The target was a DUF3788 domain-containing protein from Propionibacteriales.

Target sequence: MGNVFTDAQVRPEQGAISVALGDASSVWDEATEVFASAGAEVTWRHYRDGGWLAKASRNGKTLAWLCVTPGVLQVSFHFAERLRETLSNDRAINGHLRERIAQMPTSGNLFSIPLEVRTPDEVGDVKQLVALKLSTK

Starting minibinder sequence: MKSSKELVSEFIEALKAVLKDPSKENKERLRRVMKEIKEEEVQPEQIFSHLSKNFEPKVVRKIFGDRPDYALDYEHFFDLVEEFAEKQ

Folding the sequences together gives this model.
């Protein structure tokens, strides 16, 4: 199951997002509030093969990519590979995220942390990764 | 109409050609493919993924440096590739 929003003529809007997320619908408001509190804008763009994706950015820096799938908000973060060792050993970062950072494959000079967000606790992971994006690079 | 896979393949081959022979013709071919990709709304992350698989990490680093966050959208991706190609 992939991106709910595939039609280039139908820009995502709050009602449709809530329907798509179902029981997880509160997660959209909670996650976007994390970005708003960080001073970020969330902007939508349609891609031919990926459908509608939202980009959270602040002062020209991309913080994360958001994709609405049935019942799940996907939030993806990219980090420079040079940061992997430092972040995977940083005891201020939750253990499950440190393990994830250590294990994710390299793509060129990046690694990515894709989050599947269904619950408020998982929005906590979004909040931590946003803070990391703002404090690095 | 070309698929995203075909466009990405053309981009990879055009970039390889510039690296092998940085002639005016090869640089112009690369620019034309990048323009087509941009017009067809192919996501830069898809291209970056294939580029990362087809080029050594040192080449990827020379193109994108320490600015990977900006390289994943249109405002930065094609500017960085074109800047790199002009230096060849």

All structures and outcomes described here were predicted by computation, and none was measured in the laboratory.

The first variant carried L7K, in helix 1 of the binder, and was a far poorer predicted binder than the starting design. The leucine had only grazed target R48, yet with lysine the binder could not be placed reliably on the target. So slight a contact did not explain the loss; the leucine may have supported the binder's own fold in a way that a charged residue could not. The starting sequence remained the working design.

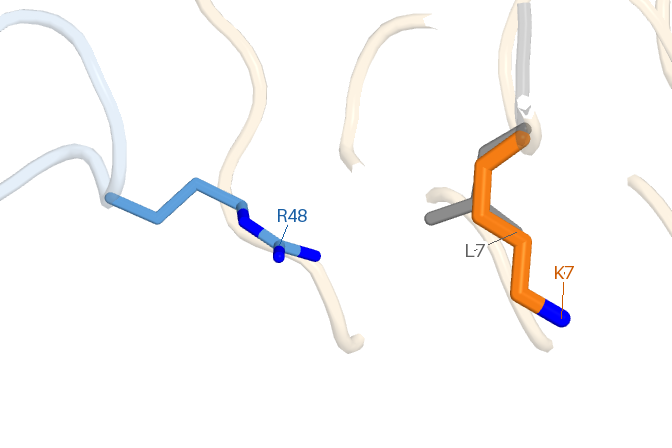
L7K overlaid on the earlier pose near target R48, with the old side chain in gray, the new one in orange and the target residue in blue. Throughout, dashed lines are the polar contacts of just the one model drawn; some don't hold up in repeat predictions, and the text doesn't count them.

With V60L, in helix 4, predicted affinity increased. Valine had scarcely reached target loop residues G108 and N109, whereas leucine rested against G108, and nearby binder P57 gained a hydrogen bond from its backbone to N109. Glycine leaves the main chain exposed, and the longer leucine probably reached that surface more easily. This variant became the working design.

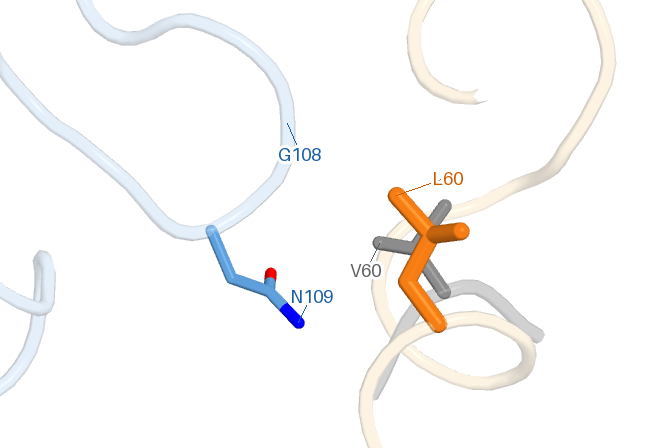
V60L beside target G108 and N109.

The replacement P57L, also in helix 4, sharply decreased predicted affinity and was dropped. The proline backbone had been hydrogen-bonded to target N109, and no dependable complex was obtained with leucine. Since leucine offers the same backbone carbonyl, proline's contribution may have been to constrain the local shape of the chain.

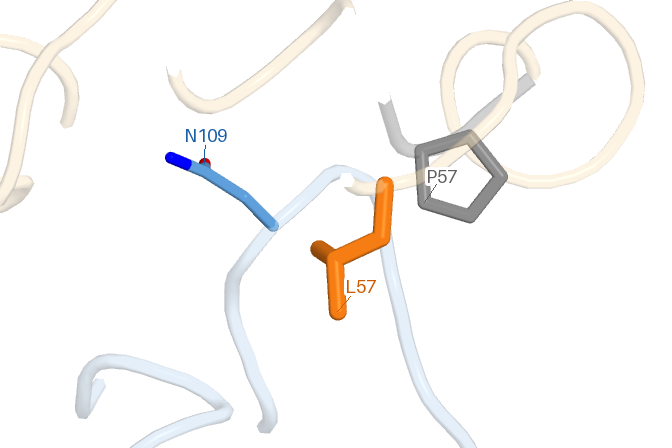
P57L beside target N109.

R61E in helix 4 and D69H in helix 5 together gave a much poorer predicted binder, and neither was kept. Binder R61 had lightly brushed target N109, while D69 had formed a salt bridge with K133 in a target helix. The variant's binding mode was uncertain. Removing the negative charge opposite K133 was a plausible cause, but its effect could not be separated from the charge reversal at position 61.

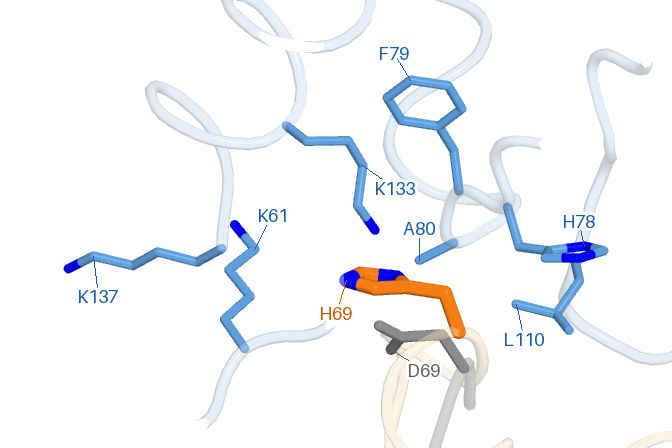
D69H overlaid on the earlier pose, with target residues including H78, K133 and K137.

S4A, in helix 1, caused a large decrease in predicted affinity and was rejected. The serine had formed a hydrogen bond with target loop residue D49, and the alanine variant had no well-defined position on the target. Alanine differs from serine only in lacking the hydroxyl, which suggested that this group mattered, likely as a partner for the D49 carboxylate.

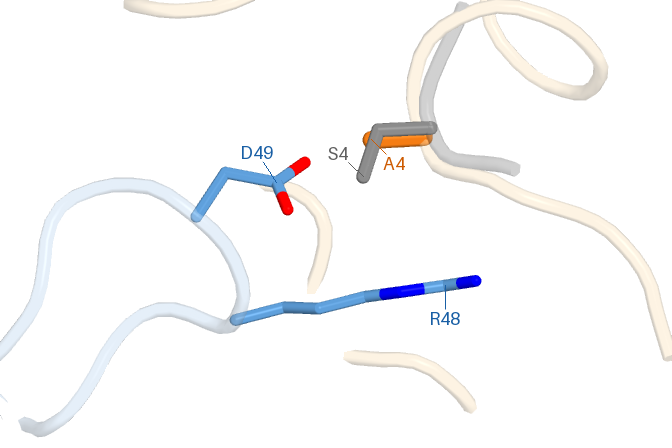
S4A overlaid on the earlier pose near target R48 and D49.

A variant combining D69E and Y70E, both in helix 5, was a better predicted binder. Position 69 exchanged its salt bridge with target K133 for contact with target H78, while position 70 had no persistent partner just before or after the change. Elsewhere, the salt bridge between binder E41 and target R45 disappeared. These contacts did not account for the gain, although extra negative charge may have suited this lysine-rich part of the target. Both replacements entered the working design, their separate effects unknown.

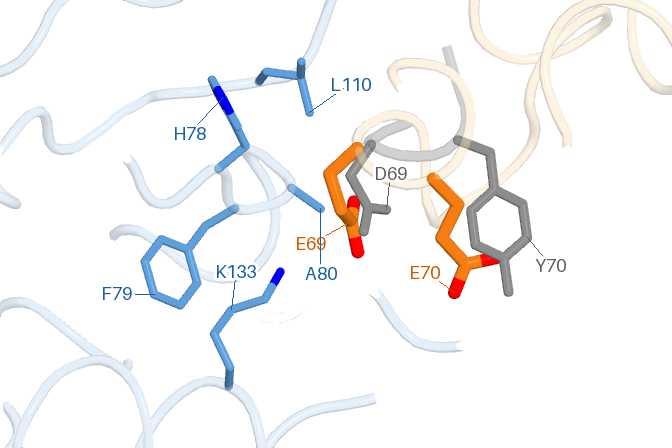
D69E and Y70E with target H78, F79, A80, L110 and K133.

When Q43T was made in the loop before helix 3, predicted affinity decreased steeply. Glutamine had lain against target Y47; threonine kept that contact and added hydrogen bonding to target D49, partly through its own backbone. The added bonds left the result unexplained, though a side chain branched so near the backbone might have strained the binder loop. The working design was unchanged.

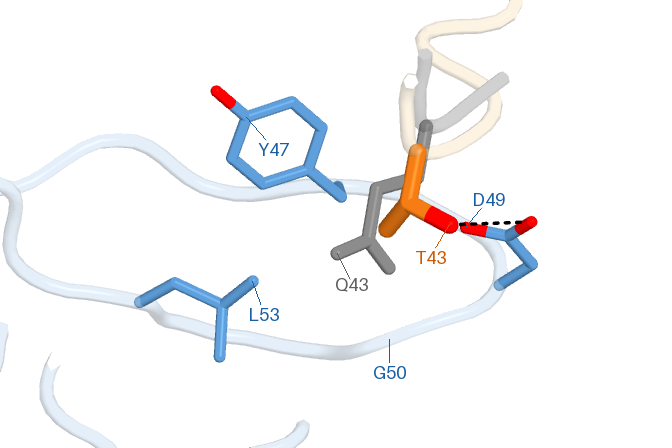
Q43T among target Y47, D49, G50 and L53.

The paired loop replacements Q43H and D73Q produced a far poorer predicted binder and were discarded. Histidine at 43 reached beyond target Y47 to L53 and W65, and binder E41 regained its salt bridge with target R45. At 73, however, the aspartate's contact and salt bridge with target K55 gave way to glutamine hydrogen bonds with target T62 and the G60 backbone. Neutral bonds may have been an inadequate substitute for the charge pair, but the histidine could also have been responsible.

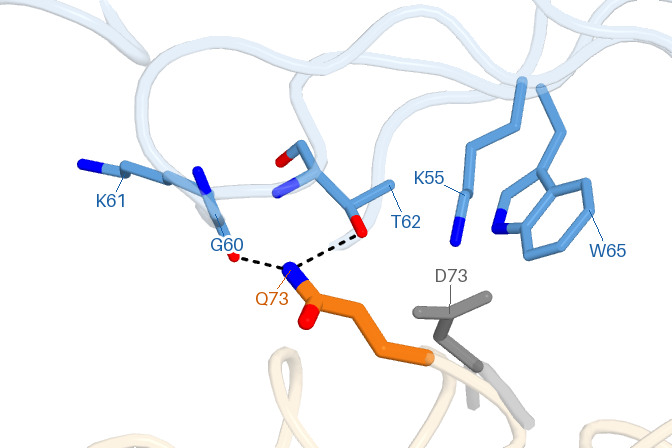
D73Q with target K55, G60, K61, T62 and W65.

For P68Y, in helix 5, predicted affinity decreased greatly. Proline had nestled against target A80, N109 and L110, and tyrosine no longer met A80. Its binder neighbours also lost their target partners: D66 its backbone hydrogen bond to R82, R67 its contact with K137, and E69 its contact with H78. Although binder Q43 now touched target L53, the bulky ring appeared to have dislodged the segment around position 68. Proline was retained.

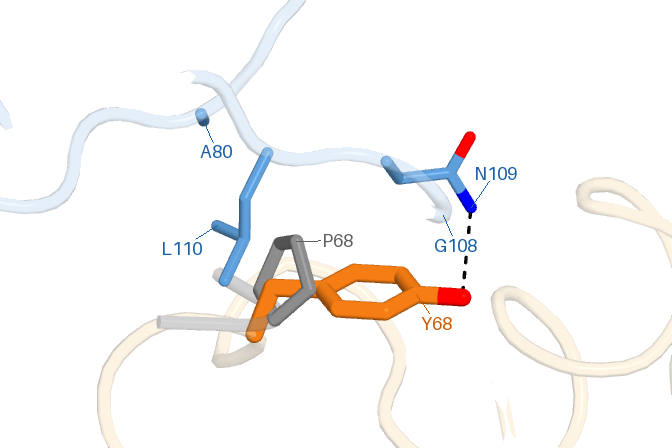
P68Y with target A80, G108, N109 and L110.

E40W, in helix 2, left predicted affinity about the same. The glutamate's salt bridge with target R48 was exchanged for tryptophan contacts with R48 and D49 and a backbone hydrogen bond to R48. Binder Q43 gained interactions with target D49 and L53. Meanwhile, binder K2 and S4 lost their hydrogen bonds to R48 and D49, and binder F48 parted from target G108. The gains and losses seemingly cancelled, and the replacement was not adopted.

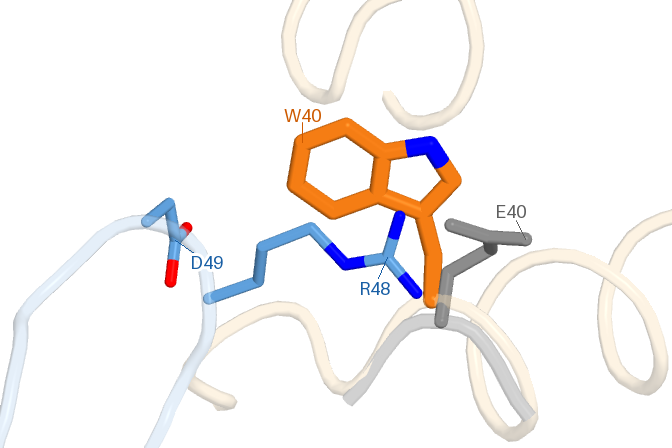
E40W beside target R48 and D49.

Q43D, in the loop before helix 3, yielded a better predicted binder and was carried forward. Whereas glutamine had leaned on target Y47, aspartate lay against target D49 and hydrogen-bonded to the backbone of D49 and G50. A short carboxylate is a good acceptor for backbone amides, which may have outweighed repulsion from the nearby D49 charge. Threonine had also bonded to D49 and fared badly, so the type and geometry of the bonds probably mattered more than their mere presence.

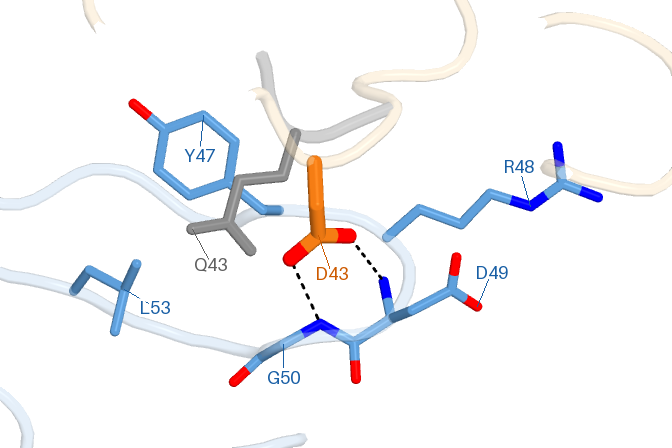
Q43D among target Y47, R48, D49, G50 and L53.

The helix 1 variant S4W was a much poorer predicted binder than the new working design and was set aside. Tryptophan removed the hydroxyl-bearing serine that had bonded to target D49, and no trustworthy arrangement of the two proteins emerged. Together with S4A, this suggested that the position needed a small polar group, for which bulk was no substitute.

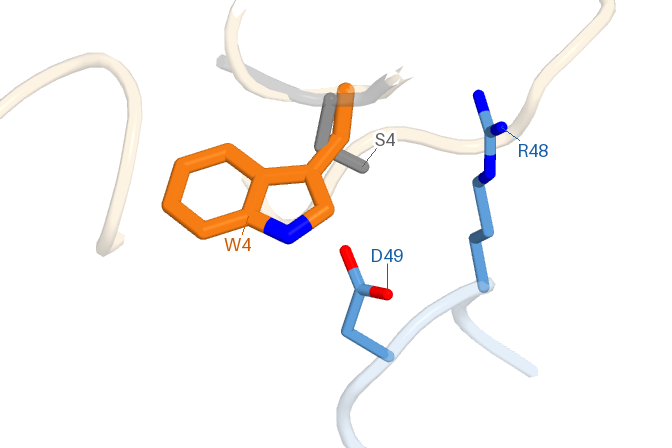
S4W overlaid on the earlier pose near target R48 and D49.

K2E, in the binder's N-terminal loop, decreased predicted affinity and was not kept. Lysine and glutamate both hydrogen-bonded to target R48 through their backbone, so the direct contact did not explain the difference. The charge reversal may have been unfavourable in a region that already brought target D49 together with acidic binder residues.

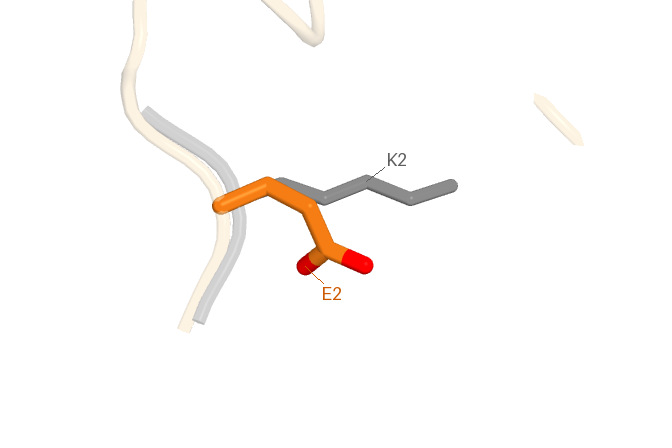
K2E, with no target residue close enough to be drawn.

After the replacement E75T in helix 6, predicted affinity decreased markedly. In the working design, this glutamate had formed a salt bridge with K55 on a target strand; the threonine variant could not be positioned with any certainty. Loss of the charge pair was a likely reason, perhaps compounded by threonine's weaker preference for helices. Glutamate stayed.

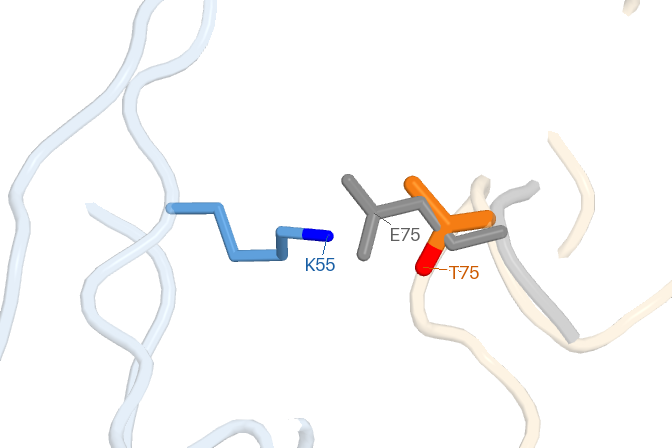
E75T overlaid on the earlier pose near target K55.

Combining E69R in helix 5 with E75D in helix 6 made a far poorer predicted binder. At this stage, binder E69 and E75 had formed salt bridges with target K133 and K55, respectively, and the variant lacked a reliable binding mode. Arginine would be expected to repel K133, and the shorter aspartate might have fallen short of K55. Either could have caused the loss, and neither was retained.

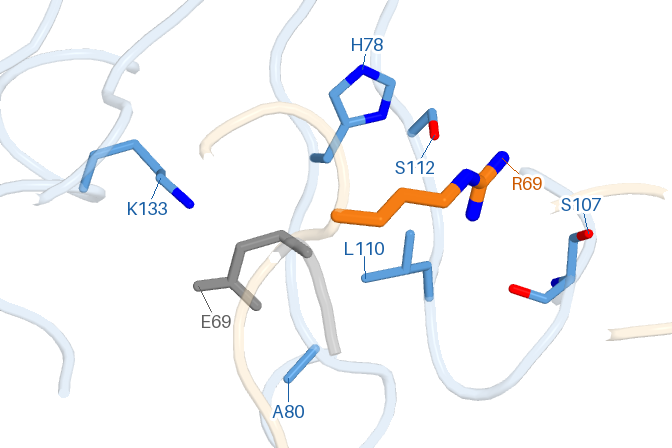
E69R overlaid on the earlier pose, with target residues including H78, L110 and K133.

F48Y, in helix 3, increased predicted affinity. Phenylalanine had covered target S107, G108 and L110; tyrosine stayed against G108 and L110 and added a hydrogen bond to the N109 backbone. Binder S52 also settled against target S107, and binder E70 gained hydrogen bonds to target T62. Binder D43 drew away from target D49, giving up its interactions there but relieving the close approach of like charges. The new hydroxyl plausibly secured the target loop while the ring preserved nonpolar contact. This variant became the working design.

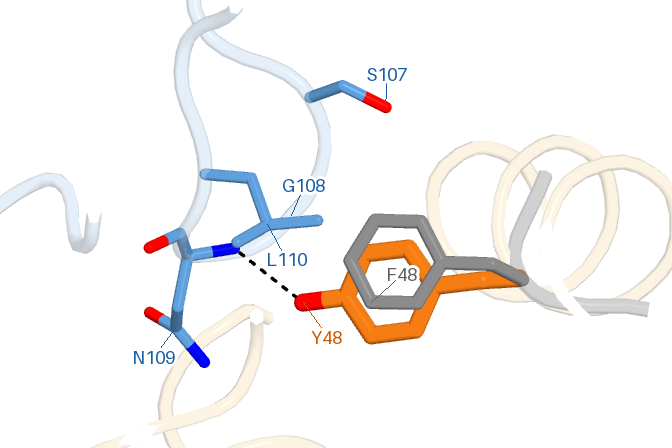
F48Y against target S107, G108, N109 and L110.

With L60Y in helix 4, the design became a much poorer predicted binder, so leucine was kept. By then, leucine only skimmed target G108 and N109, whereas tyrosine pressed against both. Binder S52 lost its hold on target S107, binder P57 lost its hydrogen bond to N109, and binder D43 returned towards target D49 and G50. Given the earlier gain from valine to leucine, this site seemed to accommodate a modest enlargement but to be crowded by an aromatic ring.

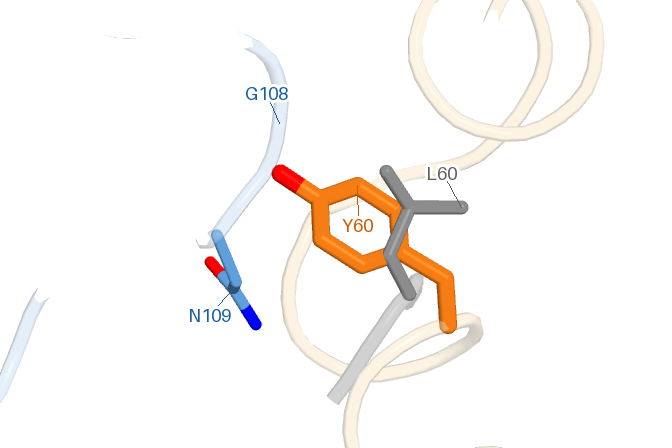
L60Y beside target G108 and N109.

E45I and S52F, introduced together in helix 3, strongly decreased predicted affinity and were rejected. Position 45 lost a marginal contact with target H78, and position 52 traded its contact and hydrogen bond with target S107 for contact with G108. Binder P68 separated from target L110, while binder Q46 and D73 gained hydrogen bonds to target D49 and T62, respectively. Phenylalanine may have disturbed the fit around S107, but it was not tested alone.

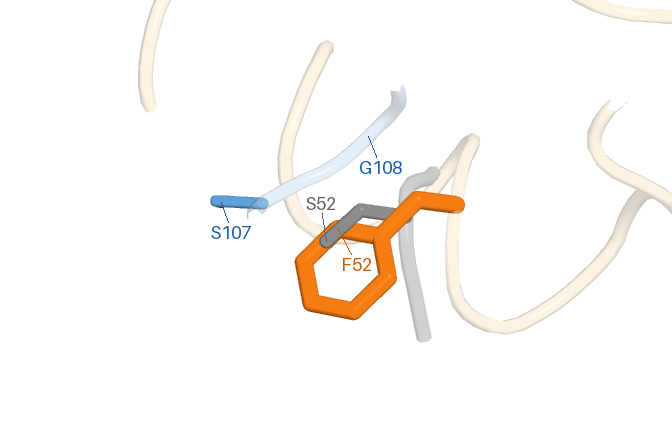
S52F beside target S107 and G108.

The best design overall carried Q43D, F48Y, V60L, D69E and Y70E. It was a far better predicted binder than the starting design, and its interface was modelled with confidence.

Final sequence: MKSSKELVSEFIEALKAVLKDPSKENKERLRRVMKEIKEEEVDPEQIYSHLSKNFEPKVLRKIFGDRPEEALDYEHFFDLVEEFAEKQ

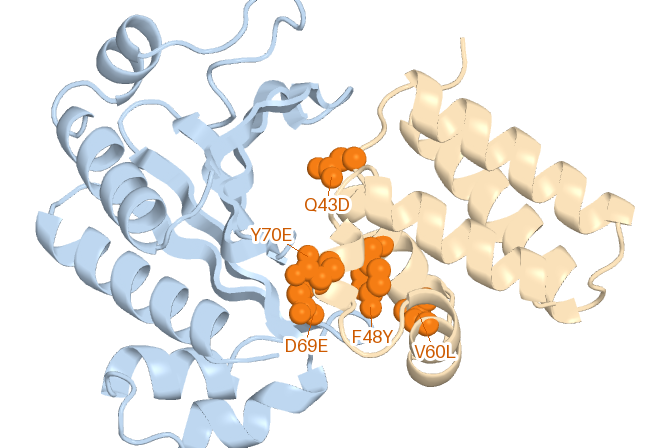
The whole final complex, with the target in pale blue, the binder in pale orange and side chains that differ from the start as orange spheres.

Taken together, the predictions favoured a binder that engaged three regions of the target. At target Y47, R48 and D49, they favoured a small hydrogen-bonding serine at binder position 4 and aspartate at 43, which ended up against Y47 alongside binder P44. Target R48 was held by the backbones of binder K2 and E41 and by a salt bridge from E40, where tryptophan was also tolerated.

Around target S107 to L110, they favoured closely matched side-chain sizes: tyrosine at binder position 48, a medium-sized aliphatic leucine at 60, and prolines at 57 and 68. Binder S52 and L72 completed this surface. Towards target R45, K55, K61 and K133, the preferred binder face was acidic, with E69, E70, D73 and E75. Their partners shifted between models, with E69 ending against target H78 and E75 paired with target R45, and of these positions only 75 was tested alone.

The predictions argued against bulky aromatic residues at binder positions 4, 60 and 68, threonine at 43, lysine in place of L7, charge reversal at 2, and removal of the S4 hydroxyl or the E75 charge. Extra contact at one position was often no advantage when it came with the loss of established interactions elsewhere.